Scientist: The target is a type III secretion system protein from Enterobacterales: MDMDLVVVRNLQLFFRFAELPYTEVKPCMEWRIGQRAVFVEVHQQRILLTTGRLNPQANLEELRTLQQRWRLERFYGIPQRIYLLSTGIMVSCSPHTASGAEFWYQIYKQQYALLKTLEGEWS

The starting nanobody, numbered sequentially like the target, is: QVQLVESGGALVQPGGSLRLSCAASGFTVSEYSTRWYRQAPGKEREWVAGMYTIRRKTSYEDSVKGRFTISRDDARNTVYLQMNSLKPEDTAVYYCNVLLDREYWGQGTQVTVSS

Computed backbone of the complex, before any changes:
């Protein structure tokens, strides 16, 4: 699949902002950094950005808690999907097509900040 | 300390099958994404398949979809590439790869599909 050069360049810049290990840009990319997971998927030049907190013991109560804490304004107007996998809880969105690496990085930071609230208030 | 060792490459007739193995040490294949790449003579290395363990997802390059299957054996800490319906165009050195703090590569295994 051919990916727009602008999207590729923004993904490479996002890897640097987020301090993610470099990998060749592909339609589906995944990182594990300790208990943090990061997924980036590309569909028709639009990215799906997901940050996860890995915890096999994560449960529906924790999921519901994050859904109650979630606020649209914290994510610059970009709706977030919060869901549970067997490996942990994920926060995912698709930023608008005009967005770039700096905006994706701000969202990424907010996704992880939300997940960290499960480890206790501001610990 | 991270090491990837590919094996199972061979000469095979078109339409045949092979299973490649990638024995891993220094990390756990159940926790980190692994990938297969290949490099044909005179061409750049190209991605073939990936196993994205956290999302429990596999992904394939278009030309191999339906013919190749990536899998793993957690007890042996090994990743596999099952290659069916092989074509002369699949002739290449096949590498496995893992992304940790950086990319780590194996030495590769030669697959030759002669017409």
């Amino acid at each position: 699949m051919d990916m727009d050069l602008v999207v590729v360049r923004n993904l490479q810049l996002f890897f640097r902002f987020a301090e993610l290990p470099y990998t060749e840009v592909k339609p589906c990319m995944e990182w594990r950094i300790g208990q943090r997971a990061v997924f980036v998927e590309v569909h028709q030049q639009r990215i799906l950005l997901t940050t996860g907190r890995l915890n096999p013991q994560a449960n529906l109560e924790e999921l519901r808690t994050l859904q109650q804490r979630w606020r649209l304004e914290r994510f610059y107007g970009i709706p977030q999907r919060i869901y549970l996998l067997s490996t942990g809880i994920m926060v995912s969105c698709s930023p608008h097509t005009a967005s770039g690496a700096e905006f994706w990085y701000q969202i990424y930071k907010q996704q992880y900040a939300l997940l960290k609230t499960l480890e206790g208030e501001w610990s | 300390q991270v090491q990837l060792v590919e094996s199972g490459g061979a000469l095979v007739q078109p339409g045949g099958s092979l299973r490649l193995s990638c024995a891993a040490s220094g990390f756990t294949v159940s926790e980190y994404s692994t990938r297969w790449y290949r490099q044909a003579p005179g061409k750049e290395r190209e991605w073939v398949a990936g196993m994205y363990t956290i999302r429990r997802k596999t992904s394939y390059e278009d030309s191999v979809k339906g013919r190749f299957t990536i899998s793993r054996d957690d007890a042996r800490n090994t990743v596999y590439l099952q290659m069916n319906s092989l074509k002369p165009e699949d002739t290449a050195v096949y590498y496995c790869n893992v992304l940790l703090d950086r990319e780590y590569w194996g030495q590769g295994t030669q697959v030759t599909v002669s017409s």

Colleague: Every structure and effect here is computed by prediction, not measured.

Scientist: The first step is T53K/K57R/R102K. In the binder's CDR2, T53 makes a backbone hydrogen bond to target E30, while K57 lies against C28 and pairs with E41. R102 in CDR3 grazes P21. Does the variant bind more or less avidly?

Colleague: Far less avidly, the predictions suggest. No reliable binding arrangement emerges, so the cause is unclear and the start remains the incumbent.

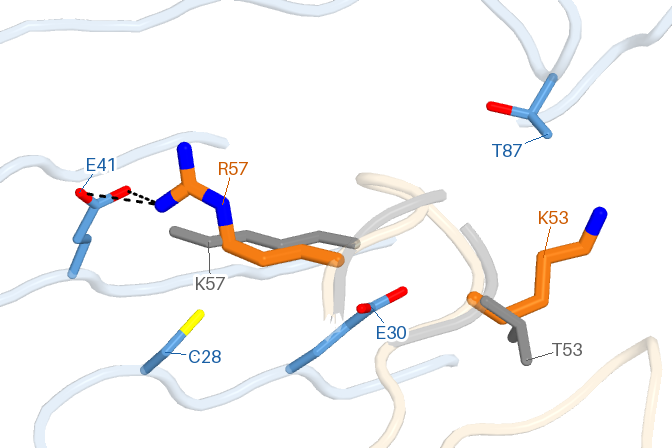
T53K and K57R near target C28, E30 and E41, with old side chains gray, new ones orange and target residues blue. These views use one predicted model apiece and draw its polar contacts as dashes; the text follows the consensus of the predictions, so the two can differ.

Scientist: Next is Y32F/S33R/R55H. In CDR1, Y32 rests on target R32 and S33 hydrogen-bonds to E30. R55 in CDR2 bonds to E30 through its backbone, touches F39 and pairs with E41. Where does this land relative to the incumbent?

Colleague: Far below it in predicted binding, with no dependable pose. Arginine may crowd serine's small space, but the edits aren't separated.

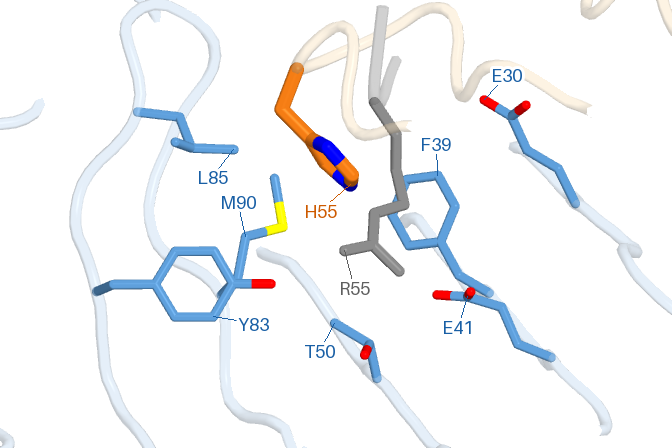
R55H near target E30, F39 and E41.

Scientist: In R35K/Y52F/R55F, CDR1's R35 hydrogen-bonds to target T23 and sits near the like-charged K26. CDR2's Y52 lies on C28 and E30, hydrogen-bonding to C28's backbone, and R55 has its E41 salt bridge. Does this enhance binding?

Colleague: Yes, predicted binding improves, making this the incumbent. K35 rests against target K26, and F52 loses the hydrogen bond but reaches F39. F55 keeps the backbone bond and nestles among E30, A37, V38, F39, T50 and M90. Covering that largely nonpolar patch plausibly outweighs the lost salt bridge, though the edits share the credit.

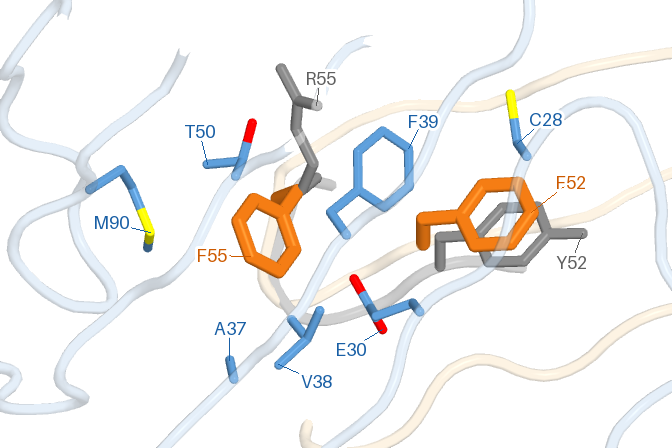
R55F and Y52F among target C28, E30, A37, V38, F39, T50 and M90.

Scientist: Consider I54Q/L100A/D101Y. CDR2's I54 makes backbone hydrogen bonds to target E30 and T87 and touches R32, A37 and L54. L100 and D101 in CDR3 only brush P21. Would binding be unaffected?

Colleague: No, it is predicted to drop steeply, with no trustworthy pose. Polar glutamine may suit isoleucine's greasy neighbours poorly, though the CDR3 edits could contribute.

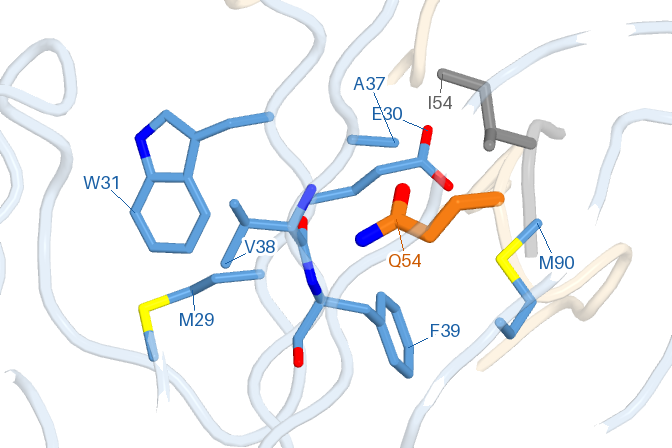
I54Q laid onto the incumbent's pose, near target E30, A37 and F39.

Scientist: With E31R/R56K, CDR1's E31 currently forms a salt bridge with target R32, and CDR2's R56 hydrogen-bonds to S86. What would you anticipate?

Colleague: A predicted improvement, and this becomes the incumbent. K56 keeps the S86 bond, while R31 puts a positive charge beside target R32. The contacts don't explain the gain, but the salt bridge seems dispensable.

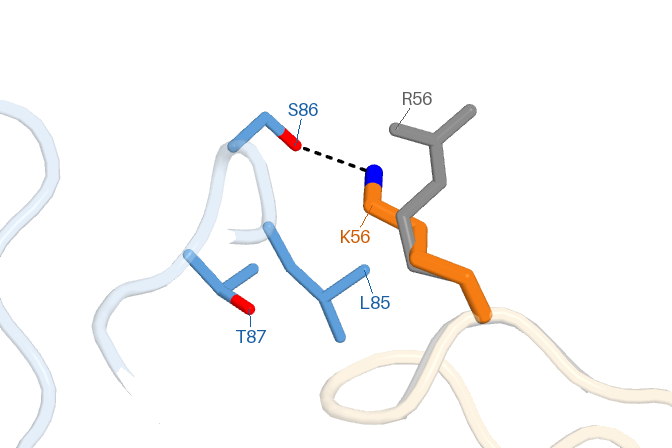
R56K beside target L85, S86 and T87.

Scientist: Now R31D/I54A/S59N. Binder R31 is near target R32, I54 touches E30, R32, A37 and L54, and CDR2's S59 rests on C28. Does binding go down?

Colleague: Yes, in the prediction, so the incumbent stays. D31 gains a salt bridge and backbone bond to target R32, and N59 still touches C28. A54 keeps its backbone bonds but no longer reaches R32 or A37. That lost packing may outweigh the charge pairing.

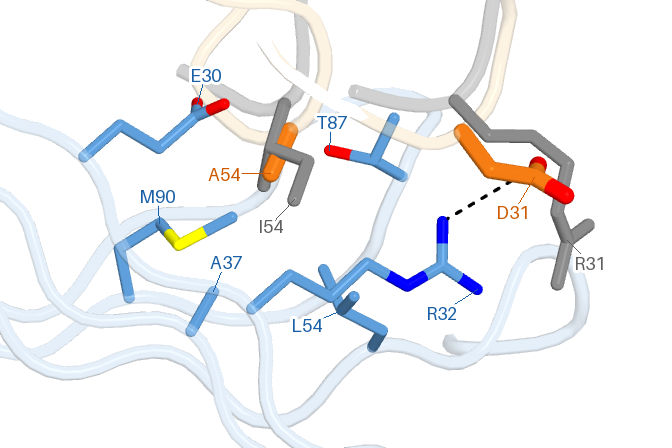
I54A and R31D near target E30, R32, A37 and L54.

Scientist: I54L/F55Y alters neighbours in CDR2. Both bond to target E30 through their backbones, and F55 covers the patch around V38 and F39. More or less avid?

Colleague: Much less avid, as modelled. The binder's L54 shifts toward F39 and M90, losing its T87 bond. Y55 loses the E30 bond and most of the patch, touching F39 and L85 and hydrogen-bonding to Y83. Even similar side chains appear to reseat this loop.

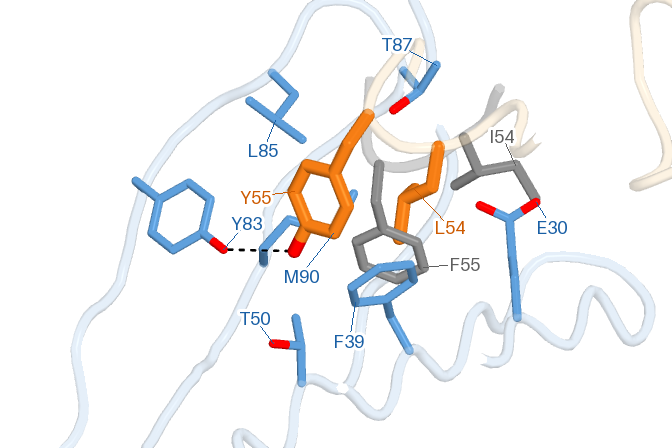
I54L and F55Y near target E30, F39, Y83, L85 and M90.

Scientist: In F55A/L99F, F55 occupies that same patch, and CDR3's L99 sits against target P21, T23 and W31. Where does the variant land?

Colleague: Far below the incumbent, with no convincing predicted pose. Alanine would leave the patch uncovered, and phenylalanine might crowd leucine's site.

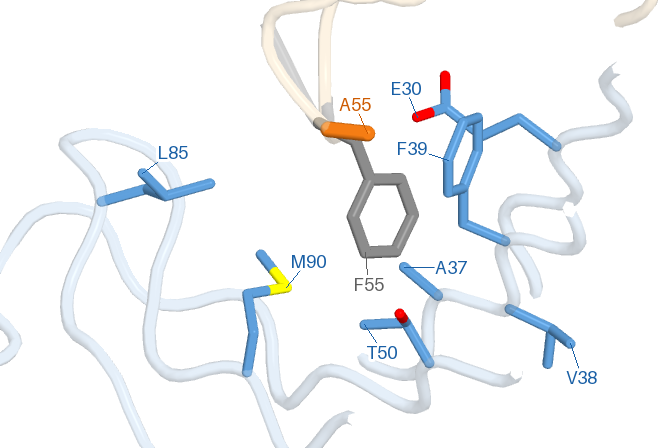
F55A near target A37, V38, F39, T50 and M90.

Scientist: Take R31Y/Y32W/T53Y. Binder R31 and Y32 flank target R32, while T53 now only skims E30 and T87. Do these aromatics enhance binding?

Colleague: No, they greatly reduce predicted binding. Y53 leans on target T87, but Y31 and W32 hardly reach R32, and binder L99 loses T23 and W31. The added bulk may tilt the binder away from its CDR3 contacts.

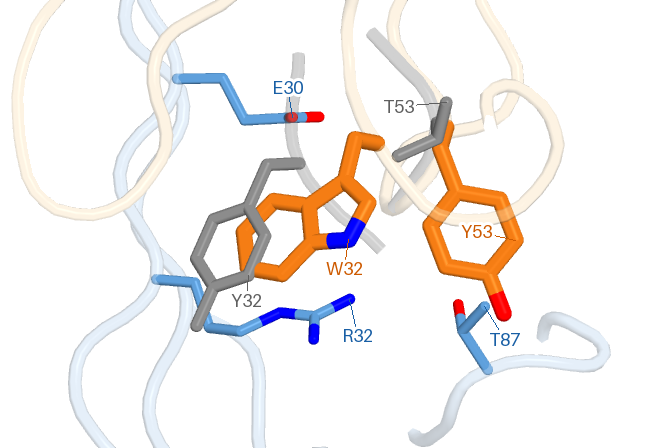
T53Y and Y32W near target E30, R32 and T87.

Scientist: For Y32W/F55N/K56H, Y32 lies on target R32, F55 against F39 and M90, and K56 hydrogen-bonds to S86. Would binding stay the same?

Colleague: No, it is expected to fall sharply, and the pose becomes uncertain. Small, polar asparagine is probably a poor substitute for the ring, though it isn't tested alone.

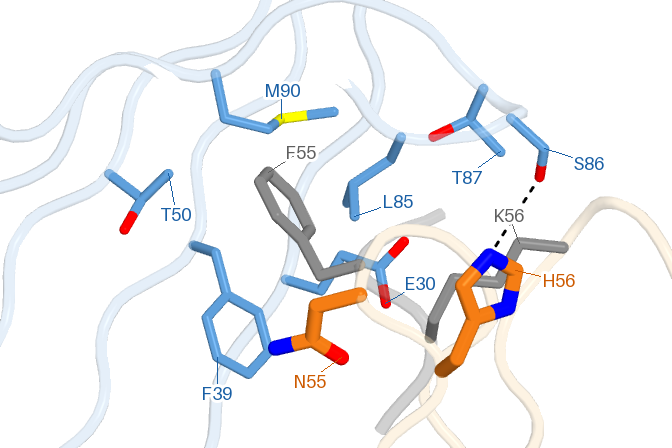
F55N and K56H near target F39, S86 and M90.

Scientist: Y32I/S33P changes CDR1, where Y32 contacts target R32 and S33 now rests against E30. What do you expect?

Colleague: A large predicted decline, without a credible pose. Isoleucine lacks a flat face for arginine to lie on, and proline may distort the backbone. Either could matter.

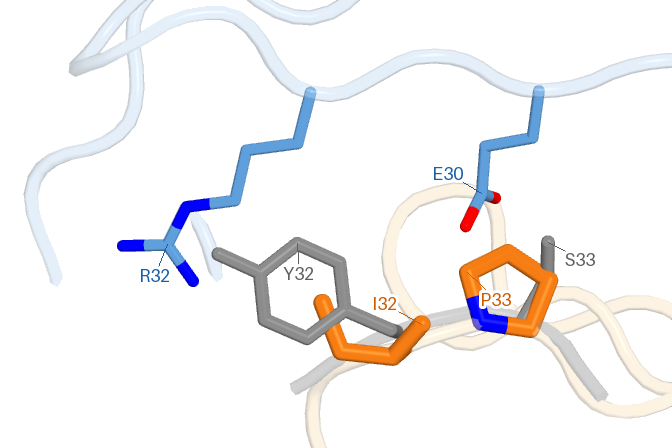
S33P and Y32I beside target E30 and R32.

Scientist: Then F52Y/D101I/E103S. F52 contacts target C28, M29, E30 and F39. In CDR3, D101 grazes P21 and E103 hydrogen-bonds to T23. Does binding weaken?

Colleague: Yes, greatly, the predictions say. Y52 regains the bond to C28's backbone but loses M29, I101 remains peripheral, and S103 makes no lasting contact. Serine is probably too short to hold T23, and the restored bond apparently doesn't compensate.

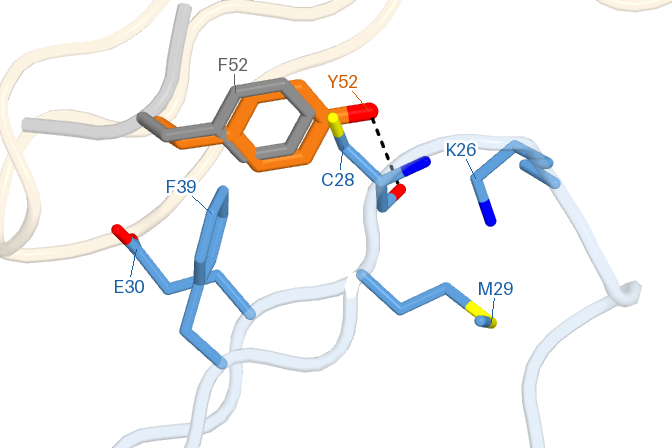
F52Y near target C28, M29, E30 and F39.

Scientist: With F52Y/I54E/L99T, F52 lies along target C28 to E30, I54 against E30, A37 and L54, and L99 against P21, T23 and W31. More or less avid?

Colleague: Far less, by prediction. Y52 loses M29 and T99 has no stable contact. E54 pairs with target R32 but sits near the negative E30, losing its backbone bond there. Repulsion and lost nonpolar packing are both plausible costs.

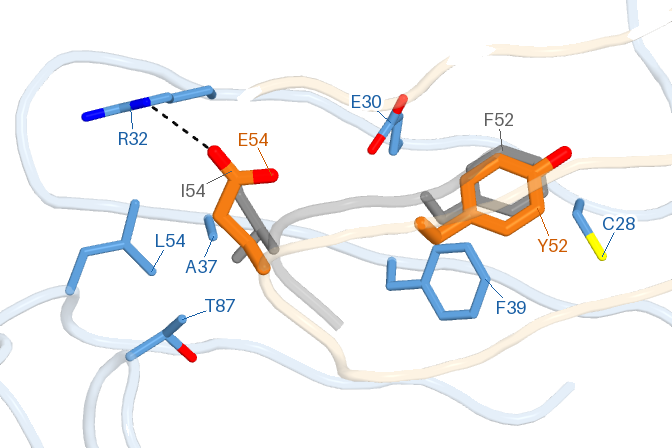
I54E and F52Y near target C28, E30, R32 and F39.

Scientist: F55I/K56D replaces the ring on the target's F39 patch and the lysine bonded to S86. Where does it land?

Colleague: Far below the incumbent in modelled binding. I55 keeps the E30 backbone bond but packs only against F39, and D56 loses steady contact. Being hydrophobic may not suffice at 55 without the ring's breadth, though the lost S86 bond could also count.

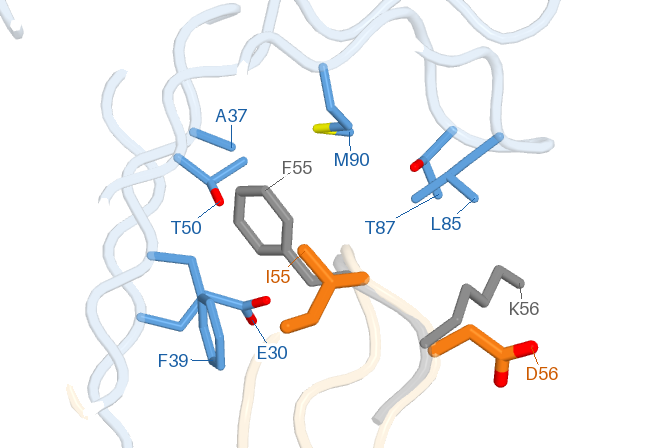
F55I and K56D near target E30, F39, T50 and M90.

Scientist: R31E/F55R restores starting residues where R31 neighbours target R32 and F55 covers the nonpolar patch. Does it enhance binding?

Colleague: No, predicted binding falls a long way. E31 scarcely meets target R32. R55 forms salt bridges with E30 and E41 and bonds to M29's backbone, but leaves A37, V38, T50 and M90. Binder Y37, in the framework, also loses target K26. Charge pairing seems a poor trade for that packing.

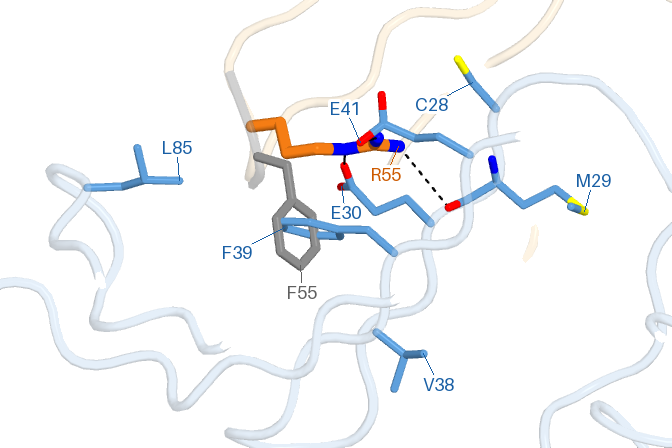
F55R near target M29, E30, F39 and E41.

Scientist: And F55G/K56D, where F55 meets target F39 and its neighbours and K56 bonds to S86? Is binding unaffected?

Colleague: No, a large drop is predicted, with no settled pose. Glycine offers the patch no side chain and may loosen the loop, while aspartate may again miss S86.

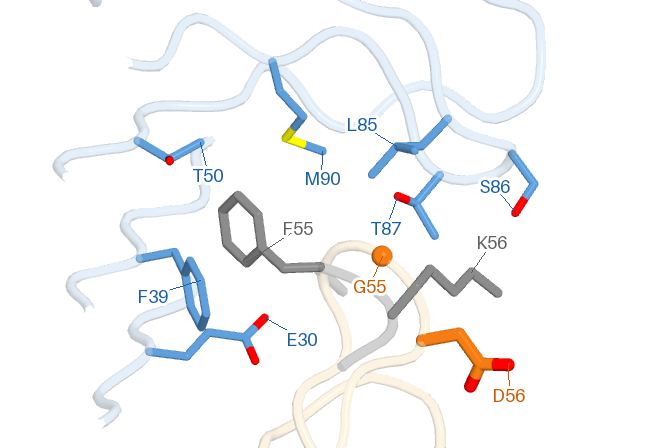
F55G and K56D near target F39, S86 and M90.

Scientist: In Y32F/F55I/L99G, Y32 touches target R32, F55 the F39 patch, and L99 the P21, T23 and W31 surface. What would you anticipate?

Colleague: A steep predicted decline, with no reliable pose. Trimming both 55 and 99 probably removes packing at separate sites, and the effect of Y32F can't be distinguished.

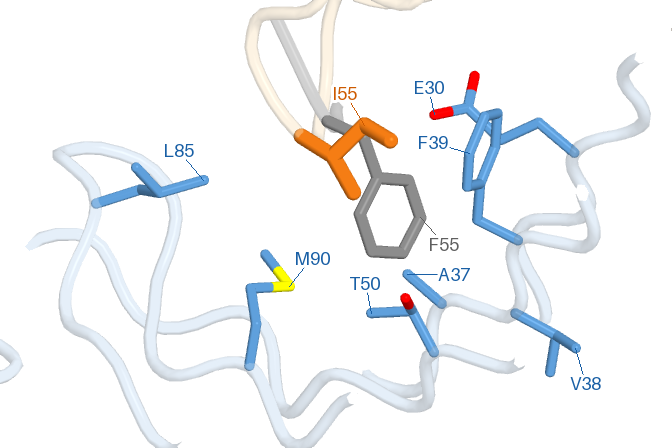
F55I near target A37, V38, F39, T50 and M90.

Scientist: Which design is best overall?

Colleague: The one carrying R35K/Y52F/R55F and E31R/R56K. Its predicted binding is far better than the start's, with moderate confidence in the interface: QVQLVESGGALVQPGGSLRLSCAASGFTVSRYSTKWYRQAPGKEREWVAGMFTIFKKTSYEDSVKGRFTISRDDARNTVYLQMNSLKPEDTAVYYCNVLLDREYWGQGTQVTVSS

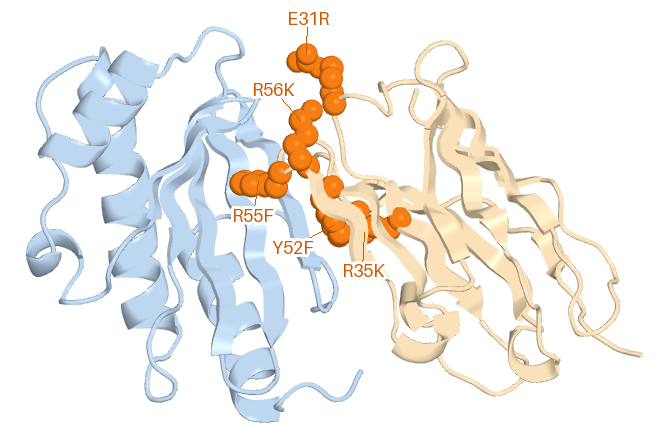
The final complex, target pale blue and binder pale orange, with side chains that differ from the start as orange spheres.

Scientist: What does this target want from a binder?

Colleague: The predictions favor a nonpolar CDR2 against the target's strands: phenylalanine at 55 over A37, V38, F39, T50 and M90, isoleucine at 54, and phenylalanine at 52 along C28 to E30. Backbone hydrogen bonds from 54 and 55 hold E30, while lysines at 56 and 57 reach S86 and E41.

Around that core, they favor Y32 against target R32, a small residue at 33, and K35, Y37 and W47 around target K26. In CDR3, leucine at 99 covers P21, T23 and W31, and glutamate at 103 bonds to T23.

They disfavor smaller, polar or reshaped side chains at 54 and 55, extra bulk at 32 and 53, shortening 99 or 103, and trading packing for salt bridges. Since every step combines edits, these single-position preferences remain inferences.